# Reading a minibinder interface on an HD/PDEase domain

The surface our binder covers belongs to an HD/PDEase domain-containing protein from Lactobacillaceae, and it is assembled from loops and neighbouring stretches of helix. One segment presents a phenylalanine, an alanine and an isoleucine, with an aspartate right beside this hydrophobic patch. Another mixes acidic side chains with a lysine and accessible backbone groups, while a third offers a leucine, a tyrosine and an arginine.

Target sequence: MDQLTAIAQIAQEQAVGDRSGHDFAHIQRVVANARRLLAAYPTVDRTLVLATAYLHDYYDEKLVADSAQAKAALEQKLAVTAGLPKDDINQITFIIDHMSFAKNIDTRQPLPLAGQIVQDADRLDALGAVGIFRAIRYGATHGSPDYDPAIPPRQQLTAANYRQPSTIINHFYEKLFTLAGTMNTPAARQMAEERTAFMKQFVAEYMAEI

The binder is a helical miniprotein of 65 residues.

Starting sequence: MLTREDIIEFYEQLEDLPGHNEEEPSDEVKLAIAEYAEENGYDPEEFYEHLEKGLDSLFAWVESQ

Predicted starting complex, target first:
């Protein structure tokens, strides 16, 4: 079994199937995004990028009860089952550790290009047709109305307003339409702009019908 | 008392603020953390100290209060 196949199986066994947007289908789309991005960056370590894309949610503190235990378990499986040398495992976990806001509030470090590609690949899954489904499902789960003209989009999210109730349509304006500008790589920014253009067409059609 | 679900929701909302991805948290993110801690009856400095160690550390500390 080659290393990437073993890593994909490790990721699949850990993945939670649900409406959180972090199931194995999400992981597979992130890996597909990463493969597209790698075409623009041929000197980047392809195996590092793809392995990290498979594993980026493995020990996310929002998804698992004991992130430290899950990280230690992952390191062991990568060494024993996937046969990765320690240096490769450390590169993967370094990227994962520095992608998450939760883990590095005071010690956040710049991501290497491989990590930038993985982060971009993950953010791209919030955009486009899949992004529309994810936004609607999230809003419905949290009781958000679809649209309310009395609740306009917030022009800037601040400490004073970021927890105020808003609408599903507002989420497009407040967050999703701004994500392309946050991409690390020019290739990801172009993909994000294309997916954002599709979402703008969706919102325009919605607004024409209501 | 804050539940794990409460803390995760708070953390997801913080990710929407400008500057959440920077090497050092923005003043806006720091203010949001301090206000959330005070709102829920926790000392802002201790809350922040545990949050910077990770969500598992914060949740364990909250349960100990």
């Amino acid at each position: 079994m080659d290393q990437l196949t073993a890593i994909a199986q490790i990721a699949q066994e850990q993945a939670v199937g649900d409406r959180s947007g972090h199931d194995f289908a999400h992981i597979q789309r992130v890996v597909a995004n990463a493969r597209r991005l790698l075409a623009a960056y041929p000197t980047v370590d392809r195996t590092l990028v793809l392995a990290t894309a498979y594993l980026h949610d493995y020990y996310d503190e929002k998804l698992v009860a004991d992130s430290a235990q899950a990280k230690a378990a992952l390191e062991q499986k990568l060494a024993v089952t996937a046969g990765l040398p320690k240096d490769d495992i450390n590169q993967i976990t370094f990227i994962i550790d520095h992608m998450s806001f939760a883990k590095n509030i005071d010690t956040r470090q710049p991501l290497p290009l491989a990590g930038q590609i993985v982060q971009d690949a993950d953010r791209l899954d919030a955009l486009g047709a899949v992004g529309i489904f994810r936004a609607i499902r999230y809003g419905a789960t949290h009781g958000s109305p679809d649209y309310d003209p009395a609740i306009p989009p917030r022009q800037q999210l601040t400490a004073a307003n970021y927890r105020q109730p808003s609408t599903i349509i507002n989420h497009f304006y407040e967050k999703l339409f701004t994500l392309a500008g946050t991409m690390n790589t020019p290739a990801a920014r172009q993909m994000a702009e294309e997916r954002t253009a599709f979402m703008k067409q969706f919102v325009a059609e919605y607004m024409a019908e209501i | 008392m804050l539940t794990r679900e409460d803390i995760i929701e708070f953390y997801e909302q913080l990710e929407d603020l400008p500057g959440h991805n920077e090497e050092e948290p923005s003043d806006e993110v720091k203010l949001a953390i301090a206000e959330y801690a005070e709102e829920n009856g926790y000392d802002p400095e201790e809350f922040y100290e545990h949050l910077e160690k990770g969500l598992d550390s914060l949740f364990a500390w909250v349960e100990s209060q």

Nothing here rests on a binding measurement: every structure and every effect is a prediction. Each round makes one or more mutations in the binder and is compared with the baseline, meaning the best design up to that point.

## Round 1: D56H

Binder Asp56, in helix 4, hydrogen-bonds to the backbone of target Ser67 and sits near the like charges of target Glu61 and Asp66. With histidine in its place, predicted affinity is essentially unchanged, and the starting design remains the baseline.

The histidine lies against target Glu61 and Ala65 and bonds to their backbones. Meanwhile binder Arg4 loses its hydrogen bonds to target Glu61 and Val64, and binder Asp16 slips off target Leu157. These losses may cancel any relief from charge repulsion.

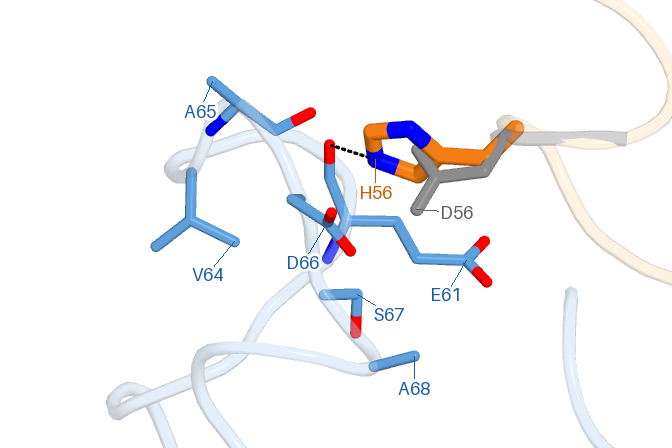
D56H, with the old side chain in gray, the new one in orange, and target residues including Glu61, Ala65 and Asp66 in blue. Dashes in these pictures mark polar contacts in a single prediction; the discussion ignores those that don't recur across predictions.

## Round 2: L14I, E39W and D56H

Here D56H is combined with L14I, at a helix 1 leucine resting against target Phe101 and Tyr162, and E39W, at a helix 2 glutamate salt-bridged to target Arg163. Predicted affinity falls sharply, and none of the three is kept.

The variant cannot be placed reliably on the target, so there are no new contacts to read. Since D56H alone is neutral, suspicion falls on the reshaped hydrophobic side chain or the lost salt bridge, but their effects cannot be separated.

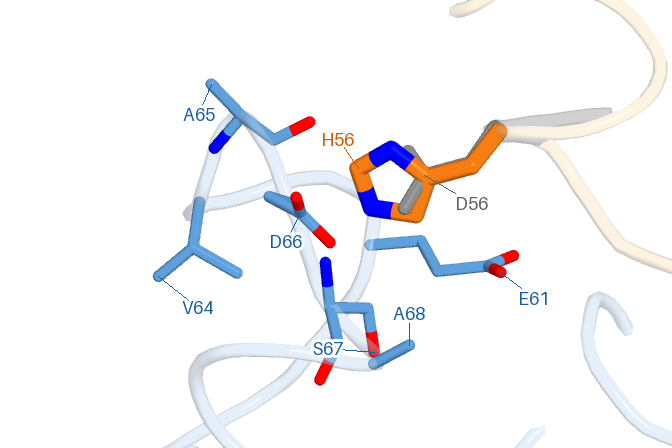
D56H near target Glu61, Asp66 and Ser67, with the variant laid onto the earlier design's pose.

## Round 3: I8Q

Binder Ile8, in helix 1, leans on target Lys62. The glutamine variant comes out far behind in the prediction and is dropped.

Its binding mode is uncertain. A lysine has a long hydrocarbon stem beneath its charge, and isoleucine plausibly covers that stem better than a polar amide does.

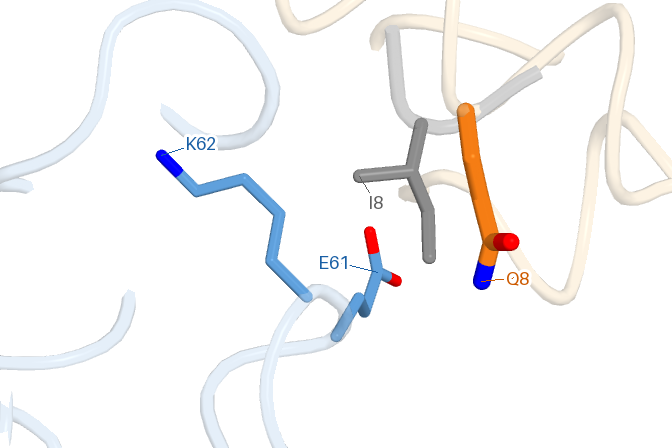
I8Q beside target Glu61 and Lys62.

## Round 4: Q13W, E52M and G54V

Binder Gln13 lies against target Tyr162 and Arg163, Glu52 in helix 3 abuts target Asp106, and the loop residue Gly54 just grazes target Glu61 and Ala102. Together, the mutations are expected to reduce affinity greatly, so the baseline stands.

No trustworthy arrangement emerges. Tryptophan may be too large for its site, or valine may resist a loop conformation that glycine allows, but no single mutation can be blamed.

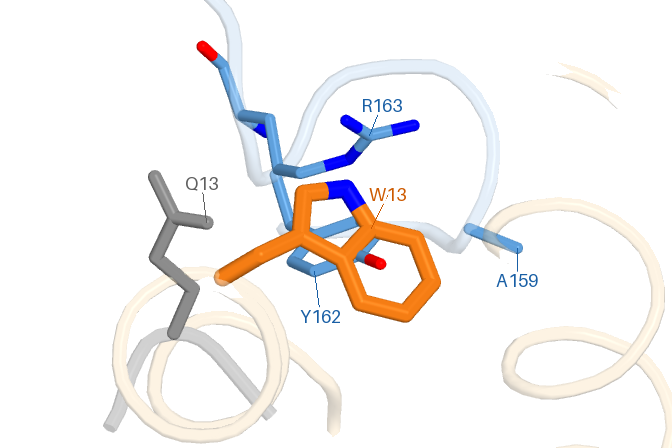
Q13W near target Ala159, Tyr162 and Arg163, with the variant superimposed on the earlier design's pose.

## Round 5: L14Y

Binder Leu14, which touches target Phe101 and Tyr162, now changes on its own to tyrosine. The modelled interface deteriorates badly, and leucine stays.

The new contacts cannot be established. A larger ring with a hydroxyl may be hard to accommodate next to the target's aromatics. A need for leucine's particular shape would also fit round 2, although isoleucine is not tested alone there.

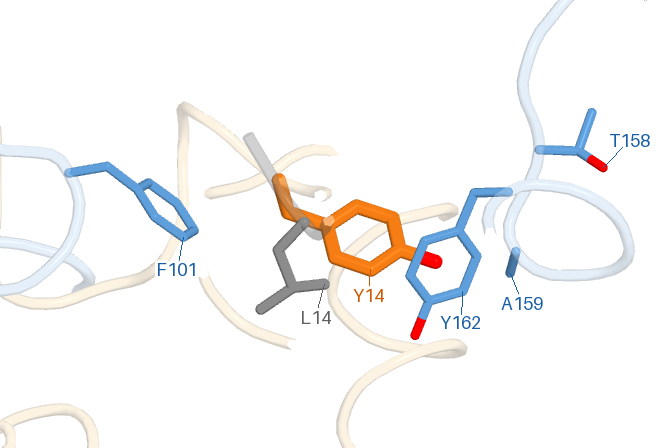
L14Y near target Phe101 and Tyr162, with the variant placed in the earlier design's pose.

## Round 6: Q13A, E15D and E28D

All three mutations shorten a binder side chain. Gln13 contacts target Tyr162 and Arg163, while Glu15 pairs with target Lys62 and touches Phe101. Binder Glu28 rests on target Thr158 and Ala159, hydrogen-bonding to the latter's backbone. Predicted affinity falls, and the set is discarded.

The model gives no dependable placement. Shorter side chains might fail to reach their partners even when charge is preserved, though which shortening matters is unresolved.

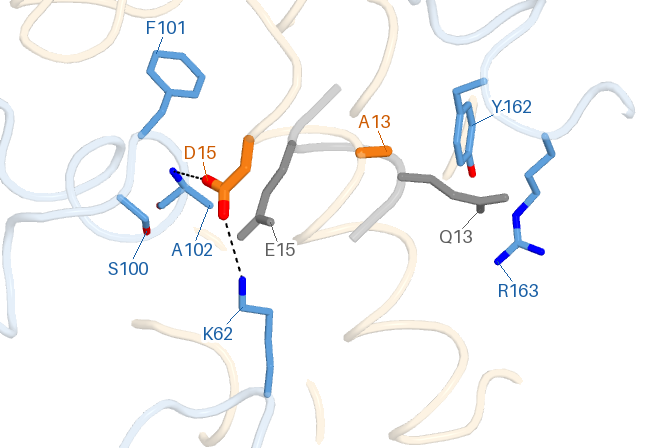
E15D and Q13A with target Lys62, Phe101, Tyr162 and Arg163.

## Round 7: E28H, E35W and G54K

Binder Glu28, on target Thr158 and Ala159, changes along with two peripheral residues: Glu35, which skims target Ala159, and Gly54, at the fringe of target Glu61 and Ala102. In the prediction this combination finishes far behind the baseline and goes no further.

Without a credible bound structure, contacts offer no explanation. Both variants that replace Gly54 fare very poorly, which hints at a structural role for the glycine, but each carries other mutations.

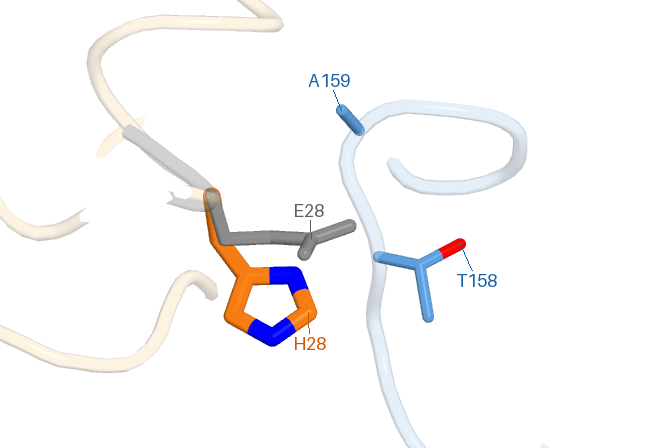
E28H beside target Thr158 and Ala159, with the variant overlaid on the earlier design's pose.

## Round 8: L31F

Binder Leu31, in helix 2, touches target Ala159. Swapping it for phenylalanine leaves predicted affinity about level, so the baseline keeps leucine.

The ring meets the same alanine and finds no further partner, suggesting that extra hydrophobic bulk has little to engage here.

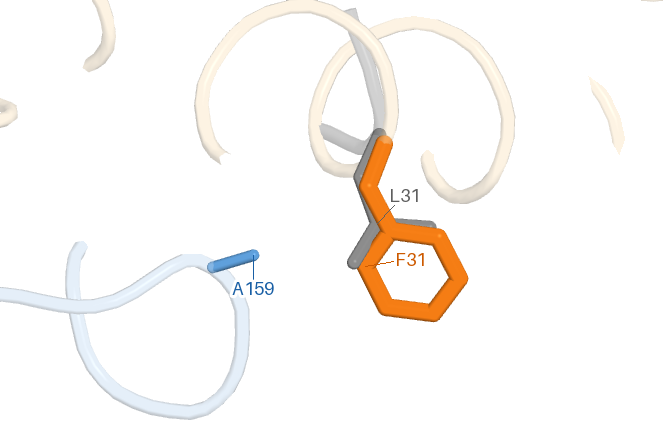
L31F next to target Ala159.

## Round 9: R4A

Near the start of helix 1, binder Arg4 hydrogen-bonds to the backbone of target Glu61 and Val64. Cutting it back to alanine brings a steep fall in predicted affinity, and arginine is retained.

The variant's position on the target is unresolved, but a methyl group cannot donate hydrogen bonds. Arginine probably helps fasten this target loop. In round 1 its bonds disappear without a net penalty, perhaps because binder His56 grips the same loop instead.

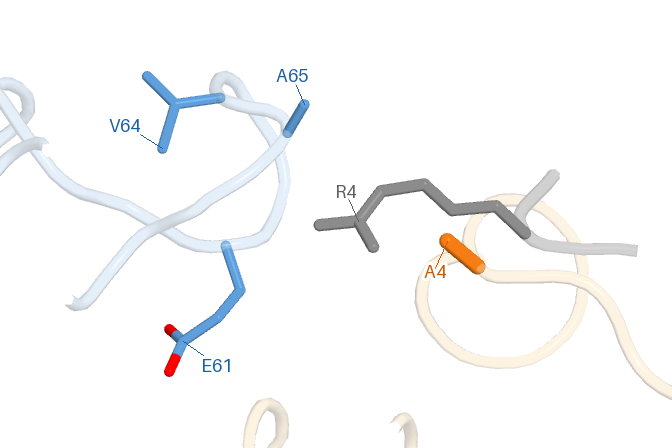
R4A with target Glu61, Val64 and Ala65.

## Round 10: E52S

Binder Glu52 presses against target Asp106, bringing negative charges close together. With serine here, predicted affinity rises, and E52S enters the baseline.

Ser52 contacts target Ile105 instead. Binder Tyr11 also picks up target Lys62, while binder Leu14 and Asp16 lose touch with target Tyr162 and Leu157, respectively. Relief of repulsion is the likely benefit. Methionine removes the charge too in round 4, where its size or the accompanying mutations may outweigh that relief.

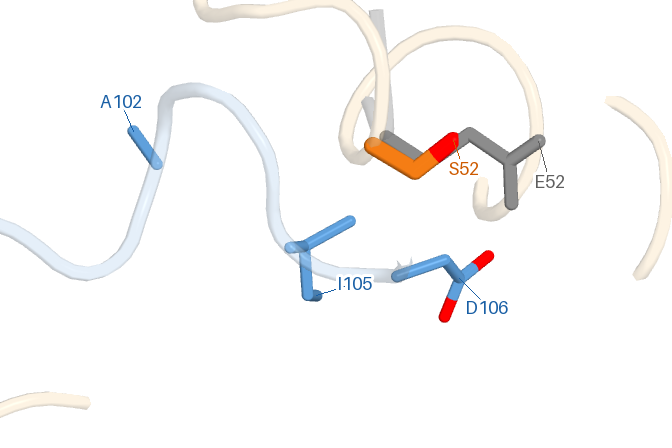
E52S beside target Ala102, Ile105 and Asp106.

## Round 11: E15G

In the new baseline, binder Glu15 reaches from helix 1 to form a salt bridge with target Lys62. Glycine at this position is expected to reduce affinity and is not adopted.

Gly15 makes a backbone hydrogen bond to target Lys175, but the salt bridge is gone. That loss probably matters, and glycine's flexibility may also loosen the helix.

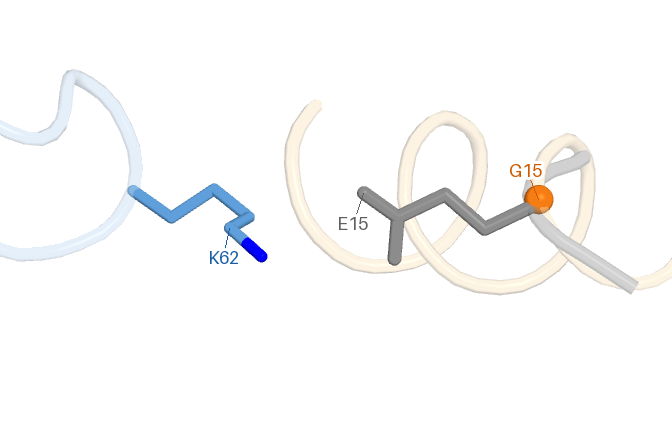
E15G with target Lys62.

## Round 12: Y11I, L51W and S52V

Binder Tyr11 contacts target Lys62, Phe101 and Ala102 and hydrogen-bonds to the backbone of the latter two. In helix 3, Leu51 only brushes target Ala102, and Ser52 touches target Ile105. The modelled interface deteriorates with this trio, leaving the baseline as it is.

Ile11 keeps only the contact with target Lys62. Trp51 reaches target Phe101 and Ile105, and Val52 meets target Ile105 and Asp106, but binder Glu28 and Ala32 no longer nestle against target Ala159. The added hydrophobic contact apparently fails to offset the losses, with tyrosine's hydrogen bonds a plausible, unproven part of the cost.

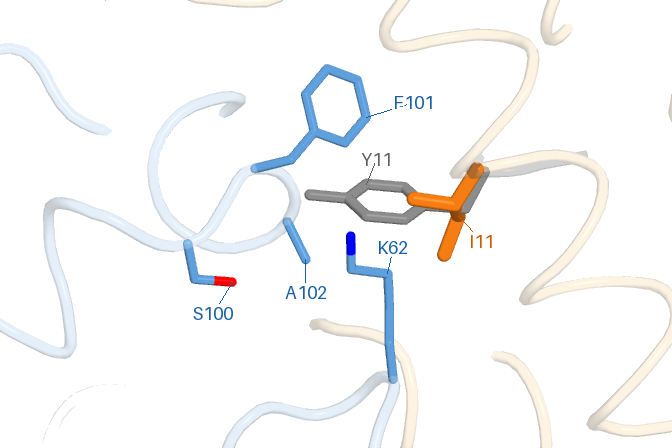
Y11I among target Lys62, Ser100, Phe101 and Ala102.

## Round 13: H20P

Binder His20, in the loop after helix 1, touches target Phe101 and uses its backbone to hydrogen-bond to target Arg108. The proline variant comes out ahead in the prediction and becomes the baseline, carrying E52S with it.

Pro20 sits against target Asn104. Binder Val29 gains contact with target Ile105, and the backbone of binder Asp56 bonds to target Glu61, while binder Pro18 and Glu28 lose packing against target Leu157 and Ala159, respectively. Proline restricts the backbone and may settle the loop into a useful shape; the contact changes alone are too mixed to explain the gain.

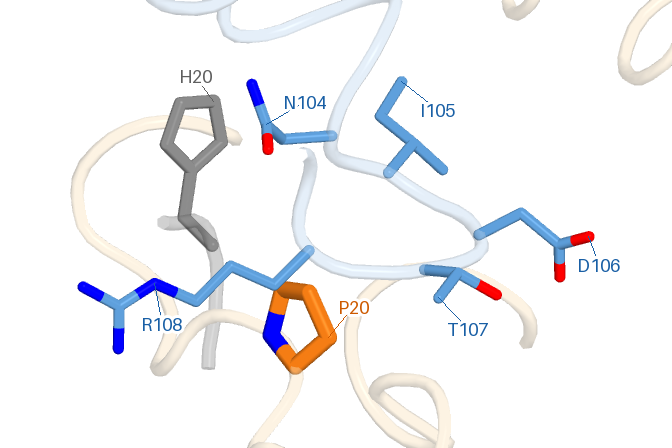
H20P along target Asn104 to Arg108, with the old binder laid onto the new pose.

## Round 14: E15W

Binder Glu15 now combines its salt bridge to target Lys62 with a contact to target Phe101 and a backbone hydrogen bond to target Lys175. When it becomes tryptophan, predicted affinity falls a long way, so glutamate stays.

Trp15 keeps the backbone bond and lies along Lys175, but leaves Lys62 and Phe101. Binder Val29 gains target Phe101, whereas binder Pro20 loses target Asn104 and binder Asp56 gives up contacts at target Ser67 and Ala68. Taken with the glycine variant and, less cleanly, the aspartate one, this suggests a need for both negative charge and glutamate's reach.

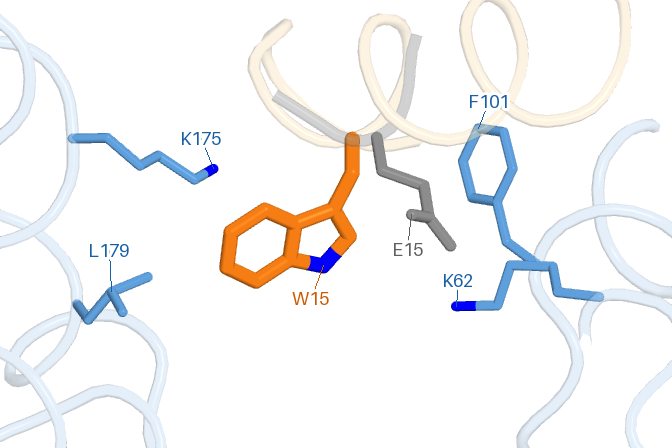
E15W with target Lys62, Phe101, Lys175 and Leu179.

## Round 15: D16E, V29I and L31E

Binder Asp16, at the end of helix 1, makes only glancing contact with target Leu157 and Lys175. In helix 2, Val29 touches target Ile105 and Leu31 touches target Ala159. The modelled interface improves, and all three mutations are carried forward.

Glu16 lies along target Lys175 and forms a salt bridge with it, Ile29 meets target Phe101, and Glu31 still contacts target Ala159. Binder Pro20 shifts from target Asn104 to Asp106, and binder Asn21 gains a backbone-to-backbone hydrogen bond with target Arg108. The longer acid and the larger hydrophobic side chain are both plausible contributors, but neither is tested alone.

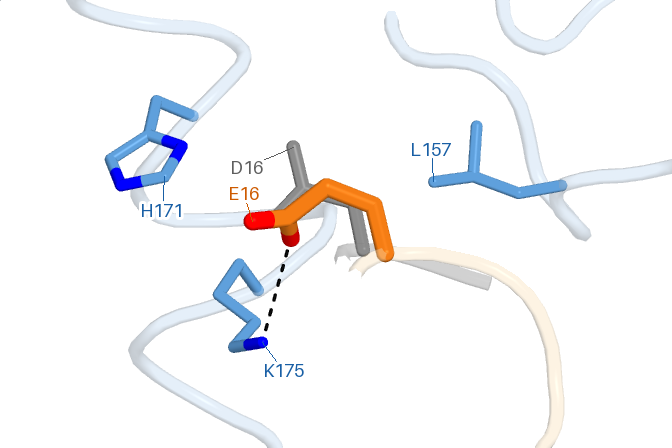
D16E near target Leu157, His171 and Lys175.

## The resulting design

The best design overall carries D16E, H20P, V29I, L31E and E52S. It comes out far ahead of the start in the prediction, and its interface is modelled with confidence.

Final sequence: MLTREDIIEFYEQLEELPGPNEEEPSDEIKEAIAEYAEENGYDPEEFYEHLSKGLDSLFAWVESQ

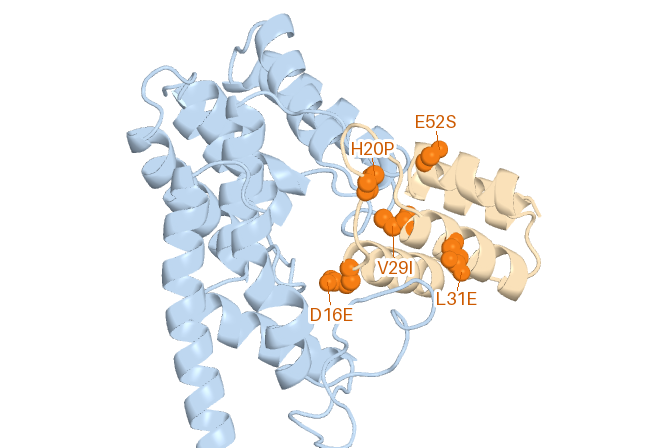
The whole final complex, with the target in pale blue, the binder in pale orange, and side chains that differ from the start as orange spheres.

## What this target wants from a binder

The predictions favor closely fitted hydrophobic side chains: binder Tyr11, Leu14 and Ile29 around target Phe101, binder Ile8 along target Lys62, and binder Leu17 and Ala32 against target Tyr162. Around these, they favor long polar side chains, with binder Arg4 bonding to the target backbone at Glu61 and Val64, and binder Glu15 and Glu16 pairing with target Lys62 and Lys175. Single mutations give the clearest support for Arg4, Ile8, Leu14 and Glu15, as well as for proline at binder position 20 and a small, uncharged serine at 52.

They argue against an acid at binder position 52 beside target Asp106, glutamine at 8, tyrosine at 14, and the loss of Arg4 or Glu15. Adding aromatic bulk, alone or in combination, brings no predicted gain at any position tried.